# Side-chain replacements in a minibinder against FabZ

The site on 3-hydroxyacyl-[acyl-carrier-protein] dehydratase FabZ from Thiobacillus denitrificans posed a problem of mixed chemistry. Its β-strands displayed hydrophobic side chains alongside acidic and basic ones, so a binder had to cover nonpolar surface while leaving the nearby charges either paired or exposed to water. A 91-residue minibinder was varied at this site, with each replacement made on the best design so far. All structures and outcomes came from computation, and none from experiment.

Target sequence: MDIEQVMQYLPHRYPFLLVDKVTELELGKRITAVKNVTINEPFFNGHFPGAPVMPGVLILEAMAQAAGILSFKTKNYSPEQIGIIYFAGIDGARFKKPVKPGDQLVLKAEIVREVRGIWKYTGRAEVDGALVAEAELMATLRDKP

Starting binder sequence: SNLERASREAFDAVFDILLELQPKAFKAGVDVNIQMLKDKDGRAVFNVEAQYGGRRVVYLLTLDRLKEMKEKVMAAKSPDEVWGVFEEFAQ

In the starting model, the binder's first helix lay across the target's strands, and its first strand formed a backbone hydrogen bond from Met36 to target Ala88.

## Round 1: Lys38→Tyr

Lys38, on the binder's first strand, formed a salt bridge with target Asp91. The tyrosine variant came out behind in the prediction and was dropped. It could not be placed reliably on the target, so its contacts were unknown. A rigid, neutral ring may have suited this polar spot less well than a flexible lysine, but the cause was not established.

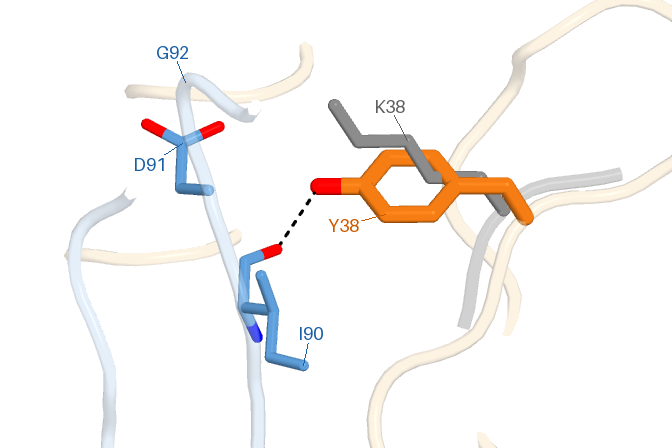
Lys38→Tyr near target Ile90, Asp91 and Gly92, with the old side chain in gray, the new one in orange and target residues in blue. Each close-up shows one of several predicted models, with close polar atoms joined by dashes; the text follows the consensus of the predictions, so the two can differ.

## Round 2: Asp31→Glu

On the same binder strand, Asp31 made a salt bridge with target Arg142. Glutamate came out about level in the prediction, and aspartate was retained. The longer side chain only grazed target Tyr86 and Arg142, without the salt bridge, which suggested that this charge pair contributed little.

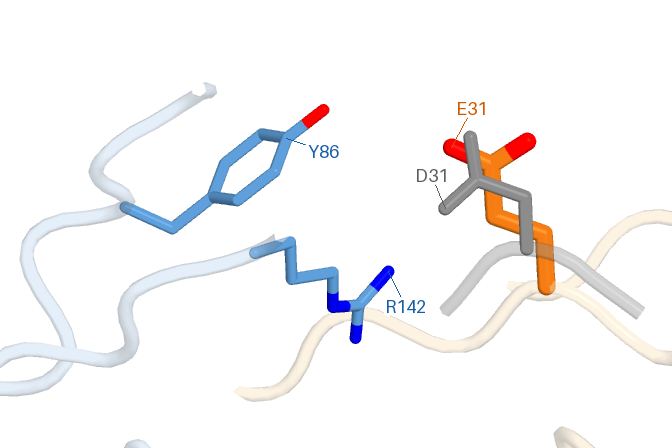
Asp31→Glu beside target Tyr86 and Arg142.

## Round 3: Arg8→Pro

Arg8, in the binder's first helix, had only marginal contact with target Asp91. With proline there, the design came out far behind in the prediction and was discarded. No dependable bound arrangement emerged. Proline lacks the amide hydrogen needed for helical hydrogen bonding, so it may have distorted the helix that presented much of the interface.

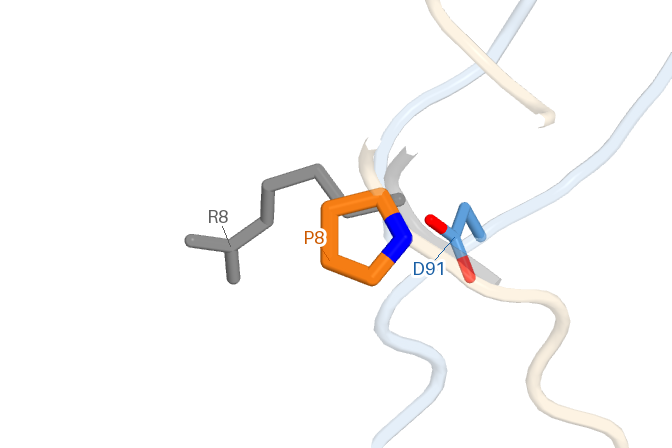
Arg8→Pro with target Asp91.

## Round 4: Asp31→Asn

This replacement removed the charge through which binder Asp31 paired with target Arg142, while keeping a similar shape. The prediction was essentially unchanged, and the starting design stayed in place. Asn31 hydrogen-bonded to Arg142, while the salt bridges from binder Glu4 to target Arg94 and from binder Lys38 to target Asp91 disappeared. None of these ion pairs therefore appeared essential.

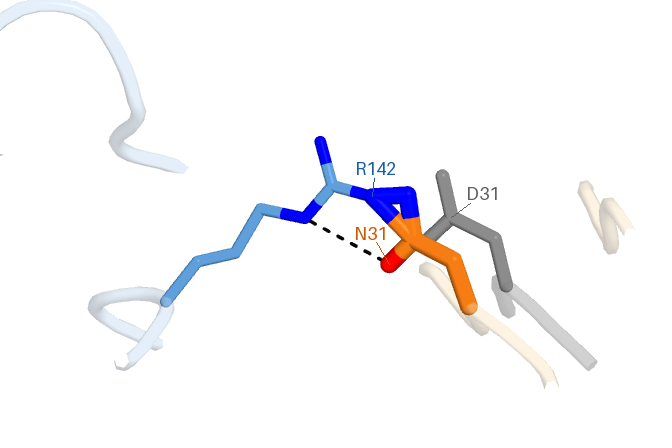
Asp31→Asn beside target Arg142.

## Round 5: Arg8→Leu

Leucine replaced binder Arg8, which lay just within reach of target Asp91. The variant came out far behind in the prediction and was not kept. Its position on the target was uncertain. Because leucine is well suited to helices, backbone strain was an unlikely explanation. More plausibly, a nonpolar side chain was a poor neighbor for the acidic Asp91 and Glu136 of the target.

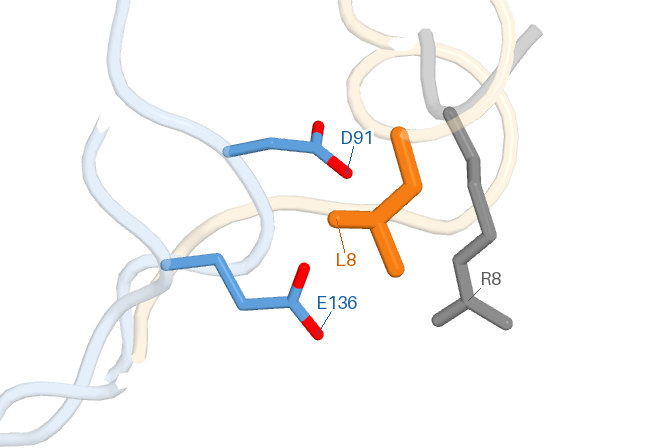
Arg8→Leu, overlaid on the earlier design's pose, with target Asp91 and Glu136.

## Round 6: Leu18→Tyr

Leu18, farther along the binder's first helix, lightly contacted target Ala88, Ile118, Met138 and Thr140. In the prediction, tyrosine came out far behind, so leucine stayed. The model gave no trustworthy contacts for the new residue. A large ring with a polar hydroxyl may have been difficult to accommodate against this mostly nonpolar surface.

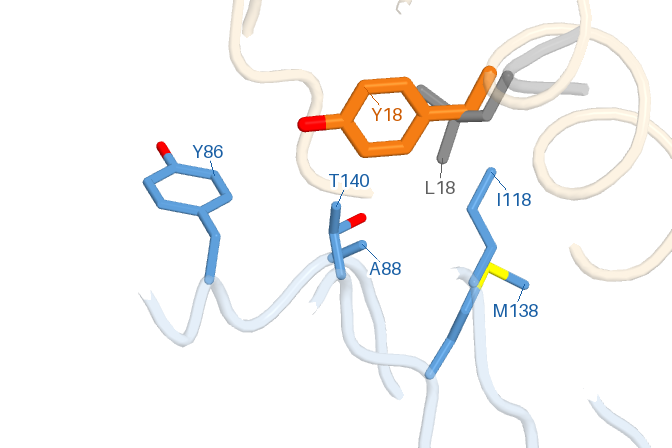
Leu18→Tyr among target Tyr86, Ala88, Ile118, Met138 and Thr140.

## Round 7: Leu18→Ala

Binder Leu18, which skimmed the surface around target Ile118 and Met138, was next shortened to alanine. This design came out far behind in the prediction and was set aside, with its binding mode unresolved. Since both a larger and a smaller residue fared poorly, leucine probably filled a space of well-defined size, either at the interface or within the binder's own fold. Its light contacts had understated its importance.

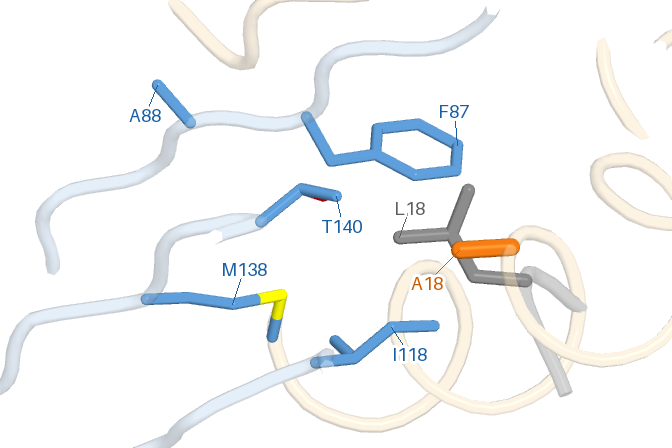
Leu18→Ala among target Phe87, Ala88, Ile118, Met138 and Thr140.

## Round 8: Phe15→Leu

From the binder's first helix, Phe15 rested against target Arg113, Val115, Ile118, Lys120 and Met138. Leucine came out far behind in the prediction, and phenylalanine was retained. No reliable complex was obtained. Hydrophobic character alone seemed insufficient, perhaps because a broad ring was needed to span the nonpolar residues and the aliphatic stems of the target's arginine and lysine.

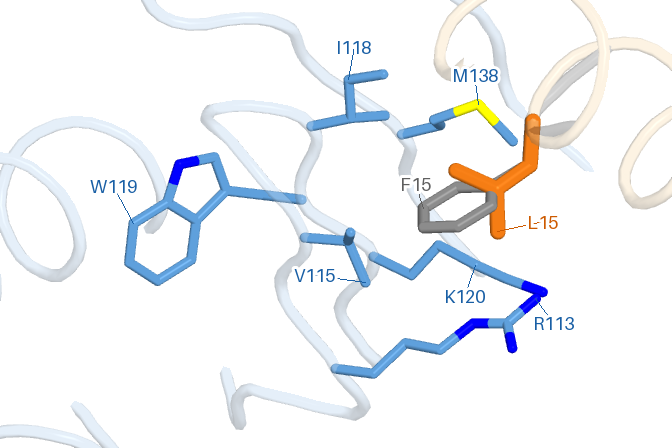
Phe15→Leu, overlaid on the earlier design's pose, with target Arg113, Val115, Ile118, Trp119, Lys120 and Met138.

## Round 9: Val14→Tyr

The adjacent binder residue, Val14, sat against target Met138. The tyrosine variant came out far behind in the prediction and was rejected. Its placement was too uncertain to assign contacts. The space between the binder's helix and the target's strands was probably too tight for a long, rigid aromatic side chain.

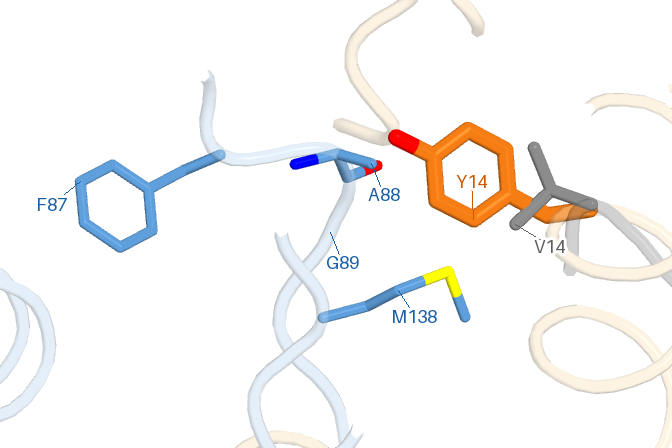
Val14→Tyr, overlaid on the earlier design's pose, with target Phe87, Ala88, Gly89 and Met138.

## Round 10: Arg8→His

Histidine took the place of binder Arg8 and its glancing contact with target Asp91. The two designs came out about even in the prediction, so the starting sequence remained the best design so far. His8 hydrogen-bonded to Asp91, while binder Glu4 lost its salt bridge with target Arg94. Set against proline and leucine, this result suggested that the position needed a polar side chain able to donate a hydrogen bond.

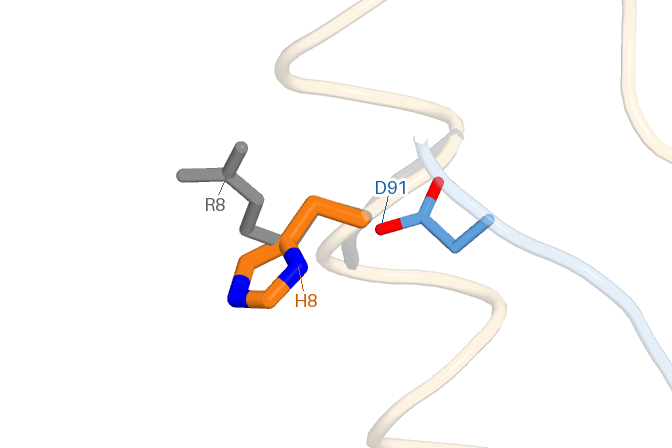
Arg8→His with target Asp91.

## Round 11: Leu19→Val

Leu19, in the binder's first helix, lay against target Val115 and Ile118. Valine came out far ahead in the prediction and was carried forward. Val19 preserved those hydrophobic contacts and added a backbone hydrogen bond to Arg116, in a target loop. The shorter side chain may have let the helix settle closer to the loop while still covering the nonpolar patch.

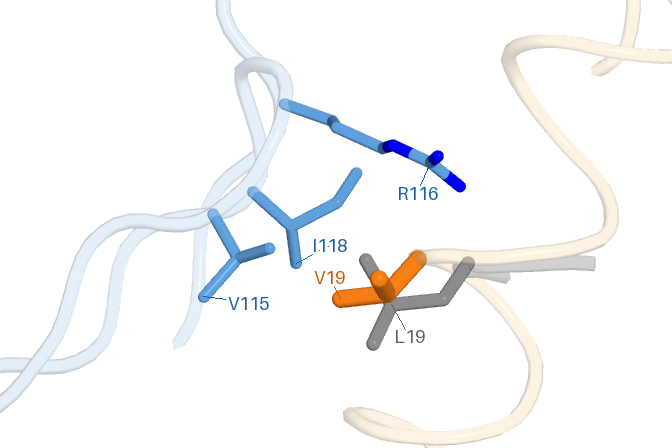
Leu19→Val with target Val115, Arg116 and Ile118.

## Round 12: Val14→Leu

In the Val19 design, binder Val14 contacted target Met138. Lengthening it to leucine gave a variant that came out ahead in the prediction and became the best design so far. Leu14 reached target Ala88 as well as Met138, and binder Arg8 gained salt bridges with target Asp91 and Glu136. Leucine probably filled space that valine left open, without the bulk of tyrosine. The new ion pairs suggested that the seating of the helix had also shifted.

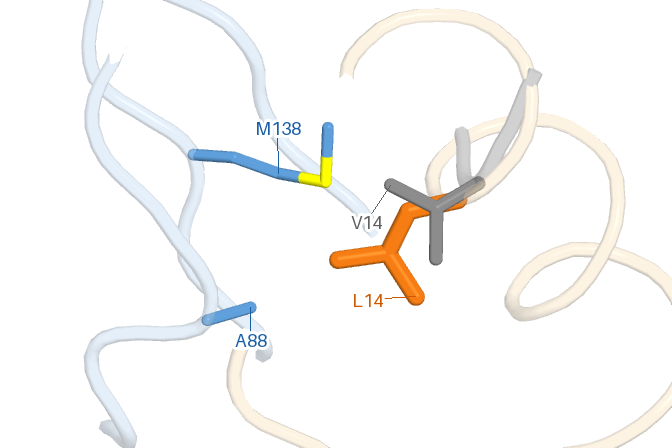
Val14→Leu with target Ala88 and Met138.

## Round 13: Phe15→Asp

With Leu14 and Val19 in place, binder Phe15 covered target Arg113, Val115, Ile118, Trp119, Lys120 and Met138. Aspartate came out far behind in the prediction and was not adopted. Asp15 formed salt bridges with Arg113 and Lys120 and still touched Met138, but it left the rest of the patch. The salt bridge from binder Arg8 to target Glu136 and the hydrogen bond from binder Asn33 to target Arg142 were also lost. Complementary charge apparently could not make up for the ring's nonpolar packing.

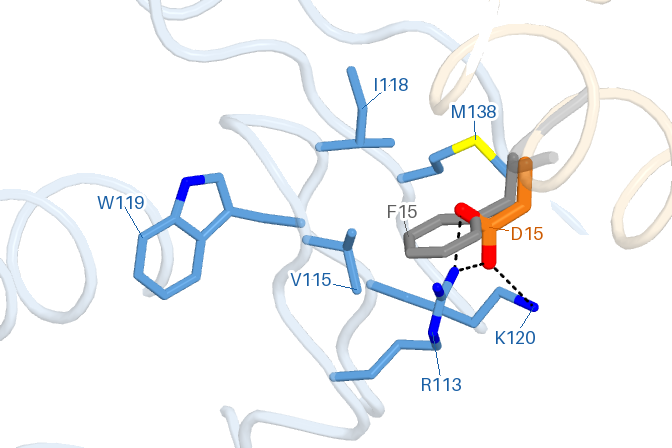
Phe15→Asp among target Arg113, Val115, Ile118, Trp119, Lys120 and Met138.

## Round 14: Val32→Asp

Val32, on the binder's first strand, made a backbone hydrogen bond to target Arg142. The replacement made no clear difference in the prediction, and valine was kept. Asp32 retained that bond and added a salt bridge with Arg142, but binder Asn33 lost its hydrogen bond to the same arginine. One polar interaction may simply have been traded for another.

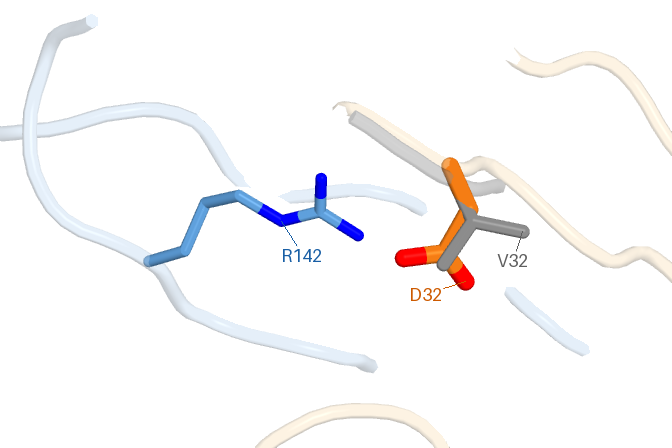
Val32→Asp beside target Arg142.

## Round 15: Phe15→Asn

A neutral amide replaced the ring of binder Phe15, which lay on the target patch around Val115, Ile118 and Met138. The design came out far behind in the prediction and was dropped. It yielded no credible bound geometry. Nonpolar, charged and neutral polar substitutes had now all fared poorly, pointing to the size and flat surface of phenylalanine as the likely requirement.

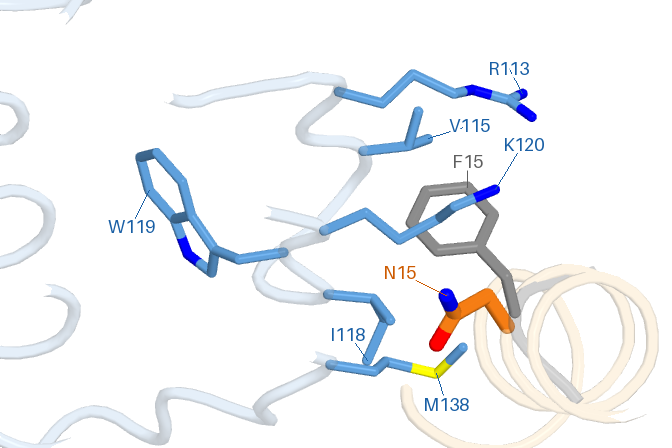
Phe15→Asn, overlaid on the earlier design's pose, with target Arg113, Val115, Ile118, Trp119, Lys120 and Met138.

## Round 16: Arg8→His

In the design carrying Leu14 and Val19, binder Arg8 lay against target Asp91 and Glu136 and formed salt bridges with both. Histidine came out roughly level in the prediction, and arginine remained. His8 made only a hydrogen bond to Asp91. Compatibility with the acidic patch thus seemed to matter more than a full positive charge.

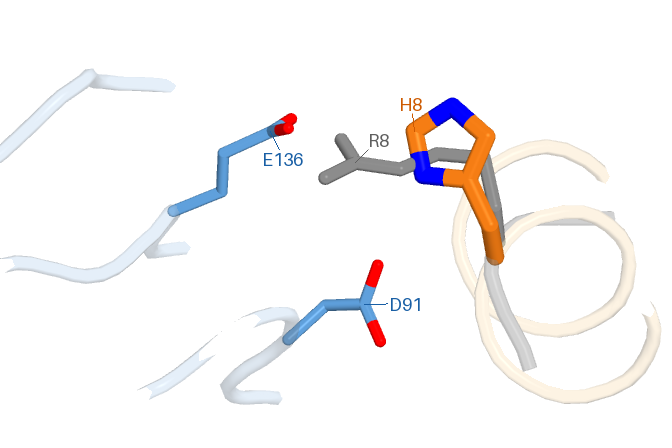
Arg8→His with target Asp91 and Glu136.

## The resulting design

The best design overall carried Val14→Leu/Leu19→Val and came out far ahead of the starting design in the prediction. Its interface was modelled with confidence.

Final binder sequence: SNLERASREAFDALFDILVELQPKAFKAGVDVNIQMLKDKDGRAVFNVEAQYGGRRVVYLLTLDRLKEMKEKVMAAKSPDEVWGVFEEFAQ

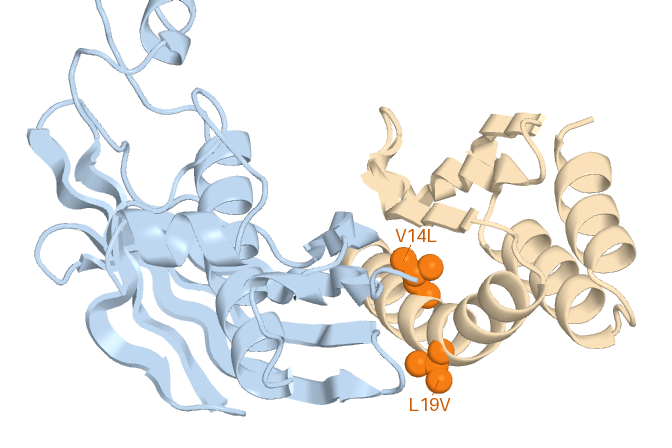
The whole final complex, with the target in pale blue, the binder in pale orange and the Val14→Leu/Leu19→Val side chains as orange spheres.

## What the predictions favored at this site

The predictions favored a closely fitted hydrophobic face on the binder's first helix, laid over target Ala88, Val115, Ile118 and Met138. Among the residues tried, the preferred set was leucine at binder position 14, phenylalanine at 15, leucine at 18 and the shorter valine at 19. Binder Phe11 also packed broadly, Asp12 paired with target Lys120, and binder Gln35 and Met36 hydrogen-bonded to the target backbone, although these positions were not varied.

Polar positions allowed more latitude. Binder position 8, facing target Asp91 and Glu136, accepted either arginine or histidine, and lysine was preferred to tyrosine at binder position 38. Adding or removing a salt bridge to target Arg142 made little difference.

The predictions argued against tyrosine at binder positions 14 and 18, alanine at 18, smaller or polar substitutes at 15, and proline or leucine at 8. Overall, they favored matching the size of each hydrophobic side chain to its space over adding charge pairs.